An exposed β-strand poses two chemical problems for a binder: its backbone needs hydrogen-bond partners, and the side chains around it need a complementary cover. On this UspA domain-containing protein from Eubacteriaceae, that meant covering a largely nonpolar surface bordered by both acidic and basic residues.

Target sequence: MKKILIPVDGSEYSDKALESGKKLAKAFDSKVILVHVKDVRFPLYPYEPGNVVDMGSTLQQLVDAAGTHSQKILDKSKEYFADMIDSVETIELEGDPANRLIKFINENDDIDLVIMGSVGISGGIQSFILGSVTNKVLHHIKKPVMVVR

Starting minibinder, 92 residues: MEVRIEIDGKVLEDGSARLEEKDGKYYLILRDKDGELVLELTKEEYEAIKAFVAYFPPENPELMFALPEVGLEVKFFFEDGKLVVAVREIEQ

The two are predicted to dock like this:
Amino acid sequence: MKKILIPVDGSEYSDKALESGKKLAKAFDSKVILVHVKDVRFPLYPYEPGNVVDMGSTLQQLVDAAGTHSQKILDKSKEYFADMIDSVETIELEGDPANRLIKFINENDDIDLVIMGSVGISGGIQSFILGSVTNKVLHHIKKPVMVVR
Amino acid sequence: MEVRIEIDGKVLEDGSARLEEKDGKYYLILRDKDGELVLELTKEEYEAIKAFVAYFPPENPELMFALPEVGLEVKFFFEDGKLVVAVREIEQ
């Protein structure tokens, strides 16, 4: 158990994954990667074709806000590991959370375990039912996933 | 430690589970009195099971992985001091 990946989104579910991940990392002297996927997929604005809107400036403001939010999430998550900070790395990715995590994990074969919260979206959980991101990651990677509820 | 094995929600009578490494390959072997189910694992899955069993996390998490070549999903968790190994078919 040399390297543990913990995706974070600032929710209480990812915070529970941080707690379990820290305990496990201390027990095995593991390195920890904290990953946030900045989702910049913006919805179409409700406007008519030909409307004069400065989409460049509006898009830039949304990108900047997403970057600030992402950094706050990573900073908060990193503070949880303050007593082992030399073993922690933070990474910001951009794109669809599930697909980008899958790509990152498949590109980094030295990851031994992924630790995720059971729910990253609204709704309750049945025995084998997971949040959409967690479920997609589980079924598209070749690494074990520890799910924290 | 007692182990309970569930396959598609049904508890195996007199079930046992073990890990086996043979010829550089890794296996989870689930048995009852009538036979056994042999599941090939990745090294990461094998080592994660060993770590999970040896370290009982206080939050009671679940260790999960998919075995798409055989269409199965495996889950390890603790319930009432027992290690539970639950196996089911991957839906869809």

All structures and outcomes below were computed and remain predictions untested by experiment.

In the starting model, binder strand 5 paired with the backbone of target Val145 and Val147. Helix 1 covered target Leu24, Ala27, Phe28, Pro144 and Met146, while strand 6 met target Phe128 and His139. Each variant was made from the best design so far, called the template.

## Variant 1: E73Q/A86E

The E73Q/A86E variant was predicted to bind much more weakly than the starting design. Binder Glu73, on strand 6, had hydrogen-bonded to target His139, and both it and Ala86, on strand 7, had touched target Phe128. The variant could not be placed reliably. A new carboxylate beside the phenyl ring may have been unfavorable, but its effect could not be separated from the loss of charge at position 73.

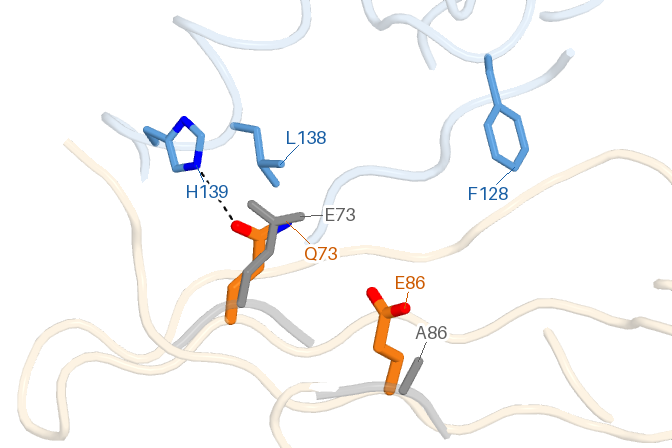
E73Q/A86E, with old side chains in gray, new ones in orange, and target Phe128, Leu138 and His139 in blue. Here and below, any dashes link polar atoms that lie close in one sampled model; only those that persist from model to model count as bonds in the text.

## Variant 2: M64E

With M64E on strand 5, predicted binding was much weaker. Binder Met64 had nestled among target Phe128, Leu130, Leu138 and Val147 while its backbone paired with target Val145. No dependable complex emerged with glutamate, probably because burying a charge among hydrocarbon side chains costs hydration without supplying a partner.

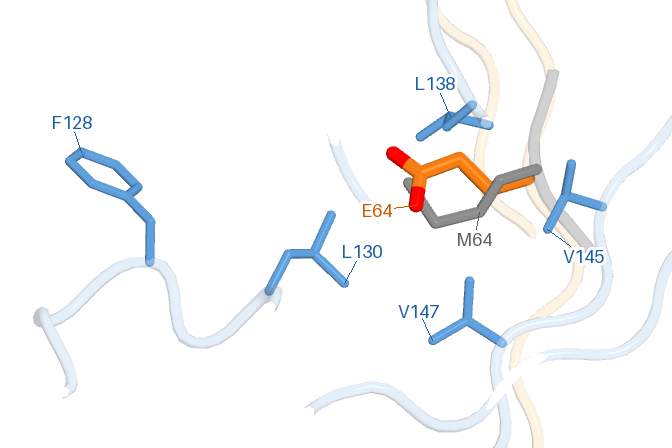
M64E amid target Phe128, Leu130, Leu138, Val145 and Val147.

## Variant 3: E59S/F65V

Combining E59S and F65V gave a design expected to bind much more weakly. Binder Glu59, in a loop, had formed a salt bridge with target Lys23, and Phe65, on strand 5, had rested against target Pro144. Serine removed the charge and valine shortened the nonpolar reach. Either could have contributed, and the variant's position on the target was uncertain.

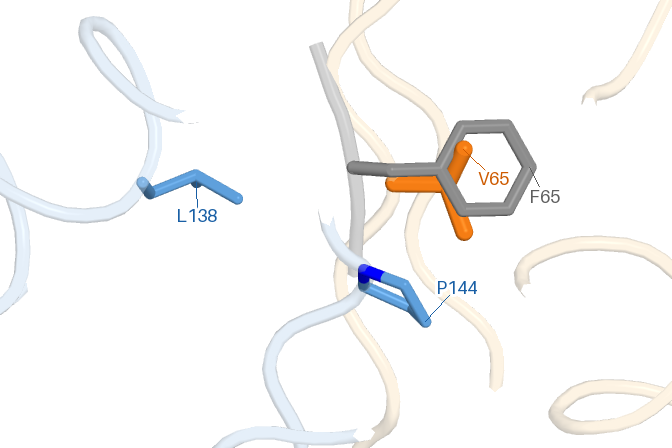
F65V with target Leu138 and Pro144.

## Variant 4: E73W

The single edit E73W weakened predicted binding. Binder Trp73 lay against target Leu138 and His139, but lacked the glutamate's hydrogen bond to His139 and its contact with target Phe128. The added aromatic surface apparently did not repay those losses.

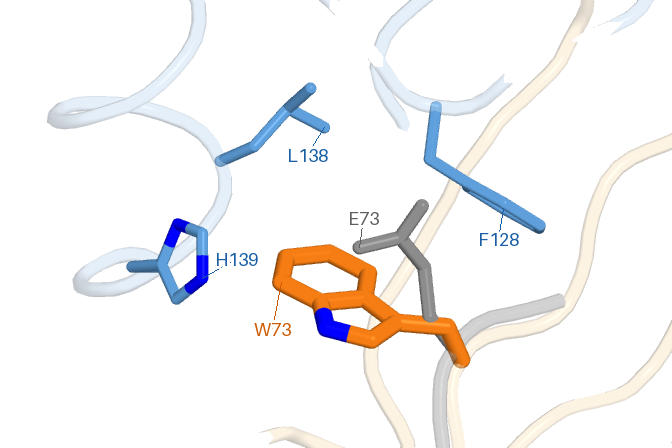
E73W near target Phe128, Leu138 and His139.

## Variant 5: L63T

Carrying L63T on strand 5, the binder was predicted to bind more weakly. Its Leu63 had contacted target Met146, and no reliable arrangement was found with threonine. Although threonine generally suits strands, its shorter, partly polar side chain may have covered the methionine poorly.

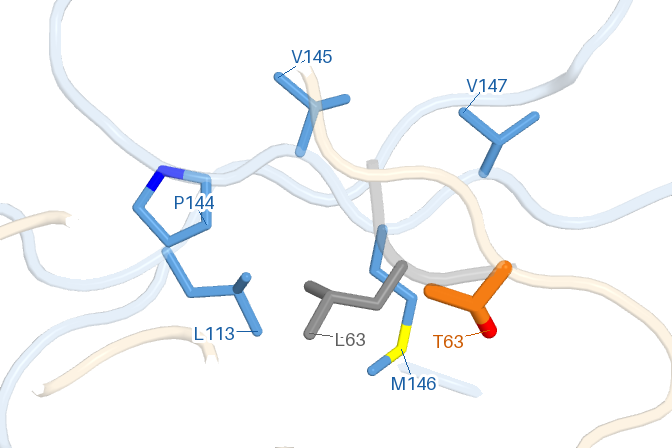
L63T laid onto the earlier design's pose, with target Leu113, Pro144, Val145, Met146 and Val147.

## Variant 6: P61N

The P61N variant was predicted to bind much more tightly and became the template. At the start of strand 5, binder Pro61 had touched target Met146 and Val148. Asparagine kept the first contact, gave up the second and hydrogen-bonded to target Ser20. Binder Asn60 also gained contact and a backbone hydrogen bond with target Arg149, and binder Tyr55 reached target Lys23, although binder Met64 and Glu73 lost touch with target Phe128.

Proline restricts backbone geometry and has no polar side-chain group. Replacing it plausibly both extended the strand pairing and supplied a partner for the serine hydroxyl.

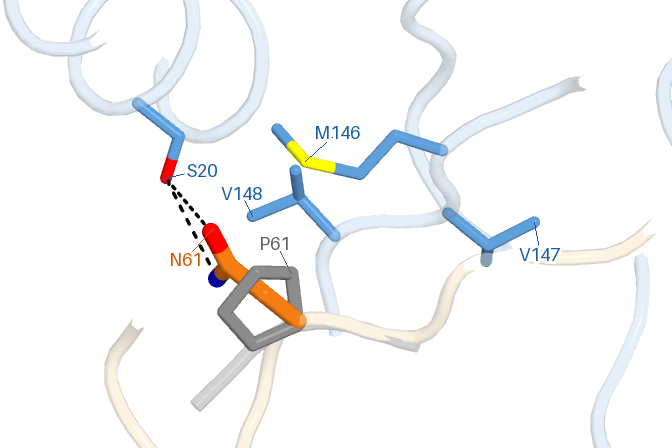
P61N with target Ser20, Met146, Val147 and Val148.

## Variant 7: A48F

Introducing A48F into helix 1 made modelled binding much weaker than that of the P61N template. Binder Ala48 had sat against target Pro144, and the variant had no well-defined placement. A phenyl ring probably could not fit where a methyl group had allowed the helix to approach closely.

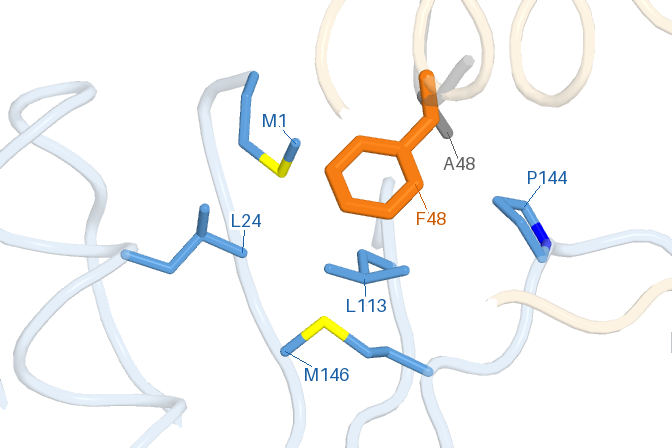
A48F with target Met1, Leu24, Leu113, Pro144 and Met146.

## Variant 8: E44R/P68K

The E44R/P68K design was computed to bind much more weakly. Binder Glu44, on helix 1, had formed a salt bridge with target Lys143 while lying near the like charge of target Asp112. Binder Pro68, in a loop, had made no lasting target contact. Charge reversal or a loosened loop could have been responsible, but there was no trustworthy complex to inspect.

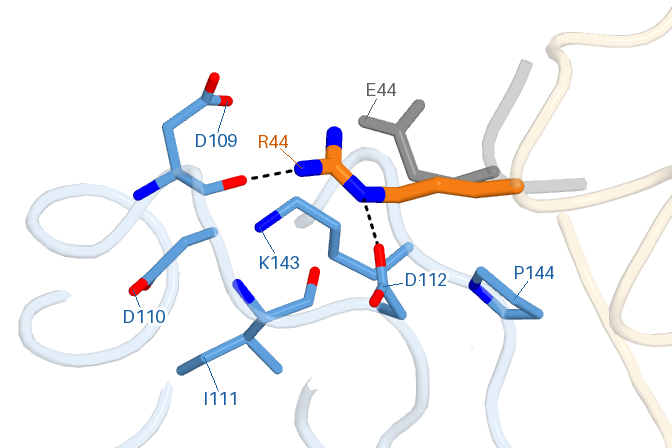
E44R near target Asp109, Asp112, Lys143 and Pro144.

## Variant 9: E44R/M64L

Together, E44R and M64L greatly weakened predicted binding. Binder Arg44 formed a salt bridge with target Asp112 and hydrogen bonds to the backbone of target Asp109 and Ile111, but now faced target Lys143 as a like charge. Binder Glu45 lost contact with target Pro144. Binder Leu64 kept the methionine's contacts and added target Phe128, which binder Glu73 and Ala86 also reached. These gains did not explain the result, and neither edit was isolated.

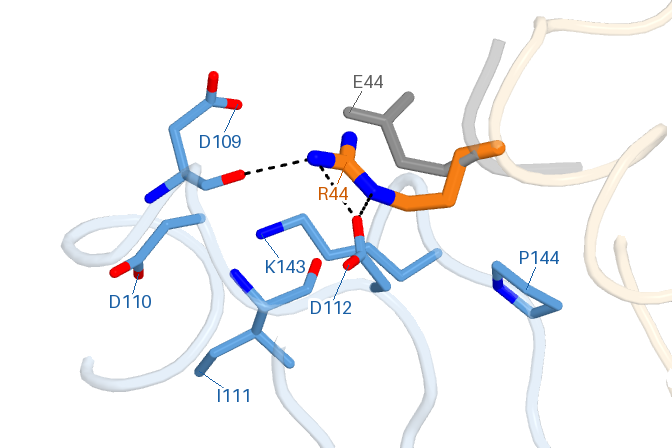
E44R with target Asp109, Ile111, Asp112 and Lys143.

## Variant 10: E44R/A66S

For E44R/A66S, the prediction was much weaker binding. Binder Arg44 again exchanged the salt bridge with target Lys143 for one with Asp112, and binder Glu45 again left target Pro144. On strand 5, Ala66 had rested on target His139, whereas Ser66 only grazed target Leu138 and His139. This pair alone did not show which change mattered.

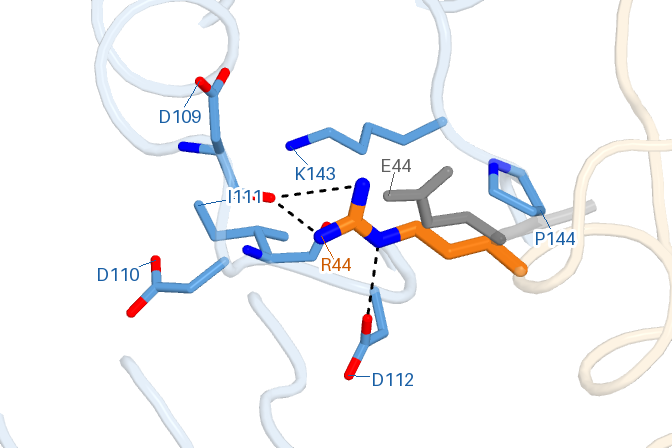
E44R beside target Ile111, Asp112, Lys143 and Pro144.

## Variant 11: A66S

On its own, A66S left predicted binding essentially unchanged, and it was not carried forward. Binder Ser66 kept contact with target His139 and hydrogen-bonded to the backbone of target Leu138, while binder Glu44 lost contact with target Pro144. The new bond may only have repaid the cost of removing water from the hydroxyl. This result pointed to E44R as the main liability in the preceding variant, perhaps through repulsion from target Lys143.

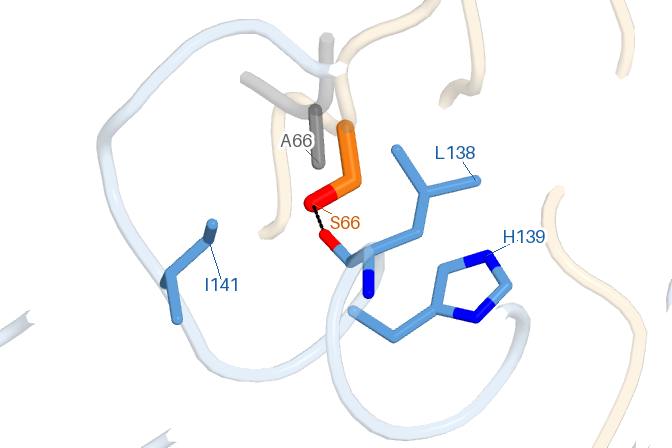
A66S with target Leu138, His139 and Ile141.

## Variant 12: M64L/P68K

A binder bearing M64L/P68K was predicted to bind much more weakly. The template's Met64 had contacted target Leu130, Leu138 and Val147, while its Pro68 had no steady partner. The variant's placement was unresolved. Branched leucine may have fitted less well than flexible methionine, or the loop may have depended on proline's rigidity.

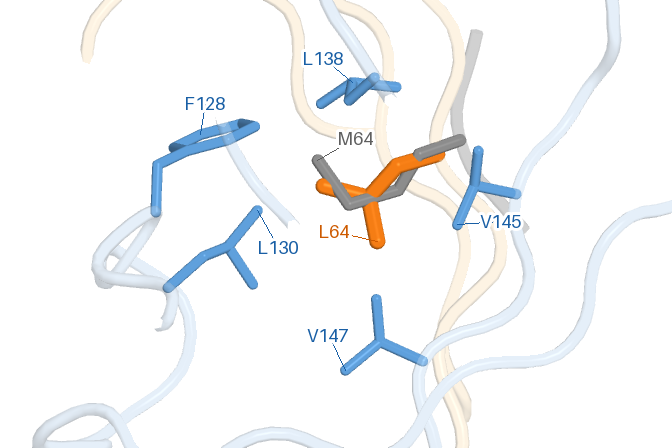
M64L among target Phe128, Leu130, Leu138, Val145 and Val147.

## Variant 13: E44S/E73R

Expected binding became much weaker with E44S/E73R. Binder Ser44 hydrogen-bonded to target Asp112, but the salt bridge to target Lys143 was gone. Binder Arg73 still hydrogen-bonded to target His139. Elsewhere, binder Tyr55 lost target Lys23 and binder Met64 lost target Leu130. The outcome was consistent with a preference for an acid at position 44, although the charge reversal at 73 could also have contributed.

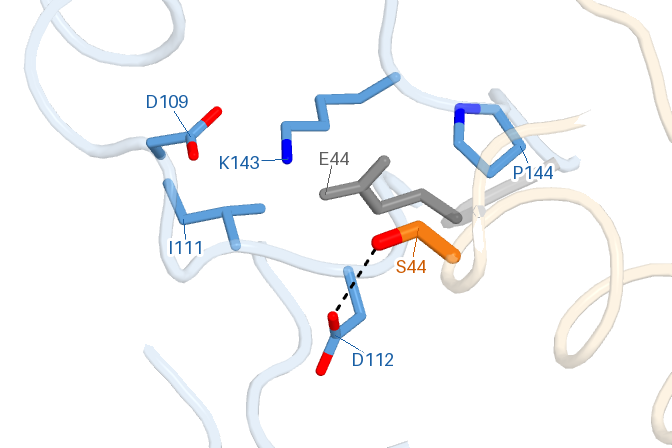
E44S near target Asp109, Ile111, Asp112, Lys143 and Pro144.

## Variant 14: N61H/E62D

With N61H/E62D on strand 5, the design was predicted to bind more tightly, and it became the template. Binder His61 kept the hydrogen bond to target Ser20 and the contact with Met146, and also reached target Val148. Binder Asp62 preserved the backbone pairing with target Val147 and the salt bridge to Arg149, though it no longer packed against that arginine. Binder Glu59 gained a backbone-mediated hydrogen bond with target Arg149. Histidine may have combined asparagine's polarity with proline's packing surface, but the gain belonged to the two edits jointly.

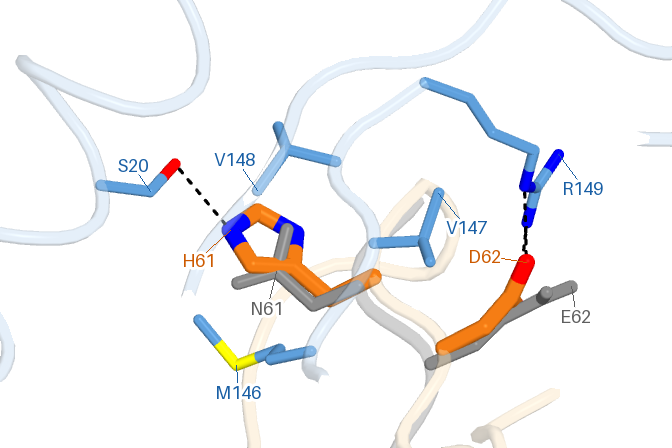
N61H/E62D with target Ser20, Met146, Val147, Val148 and Arg149.

## Variant 15: D62E/M64L

Relative to the new template, D62E/M64L was predicted to bind more weakly. Binder Glu62 made the same interactions as aspartate, while Leu64 kept target Leu138 and traded target Leu130 for Val147. Binder Tyr55 and Phe56 gained interactions with the target helix bearing Ser20, Lys23 and Leu24. However, binder Glu59 lost its bond to target Arg149, and binder Ala66 left target His139. Either leucine's shorter reach or the longer acid could have shifted the strand unfavorably.

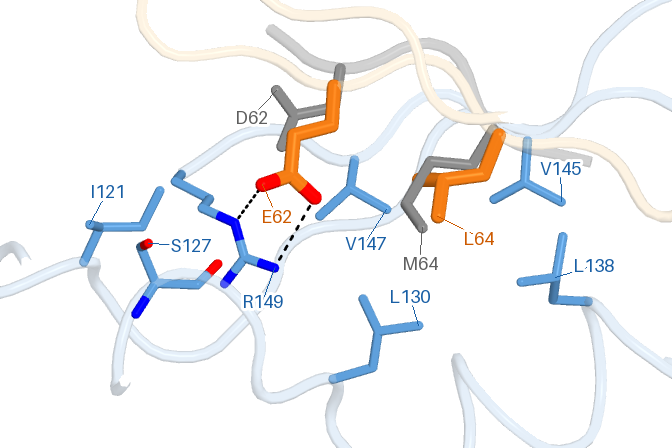
D62E/M64L with target Leu130, Leu138, Val145, Val147 and Arg149.

## The resulting design

The best design came from variant 14 and differed from the start by P61H/E62D. It was predicted to bind much more tightly than the starting minibinder, with a confidently modelled interface.

Final sequence: MEVRIEIDGKVLEDGSARLEEKDGKYYLILRDKDGELVLELTKEEYEAIKAFVAYFPPENHDLMFALPEVGLEVKFFFEDGKLVVAVREIEQ

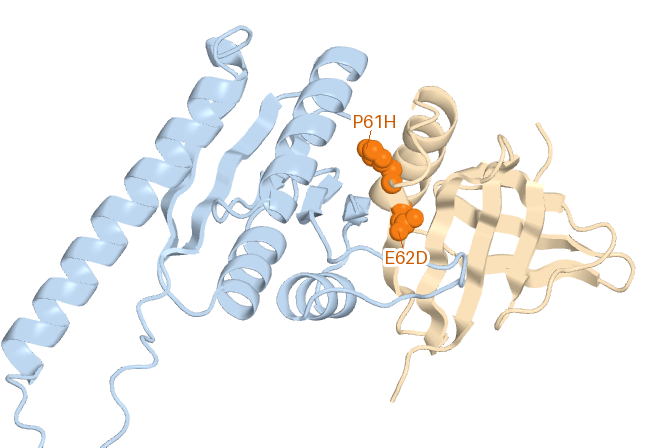
The whole final complex, with the target in pale blue, the binder in pale orange and side chains that differ from the start as orange spheres.

The predictions favored a binder strand and adjoining loop paired with the backbone of target Val145, Val147 and Arg149. Along that strand, they favored asparagine or histidine at 61 to hydrogen-bond with target Ser20, leucine at 63 against target Met146, and methionine at 64 beside target Leu130 and Leu138. An acid at 62 faced target Arg149, though no other class of residue was tried there.

Around the strand, the preferred designs kept glutamate at 44 for target Lys143, a small residue at 48 and phenylalanine at 65 against target Pro144, and glutamate at 73 for target His139. Alanine and serine served about equally at 66. Binder Ala51, Phe52 and Tyr55 covered nonpolar target surface but were never varied.

The predictions argued against proline at 61, bulk at 48, threonine at 63, a buried acid at 64, tryptophan at 73 and, by inference, arginine at 44. Leucine at 64 appeared only in unfavorable pairs, so it remained suspect without being isolated.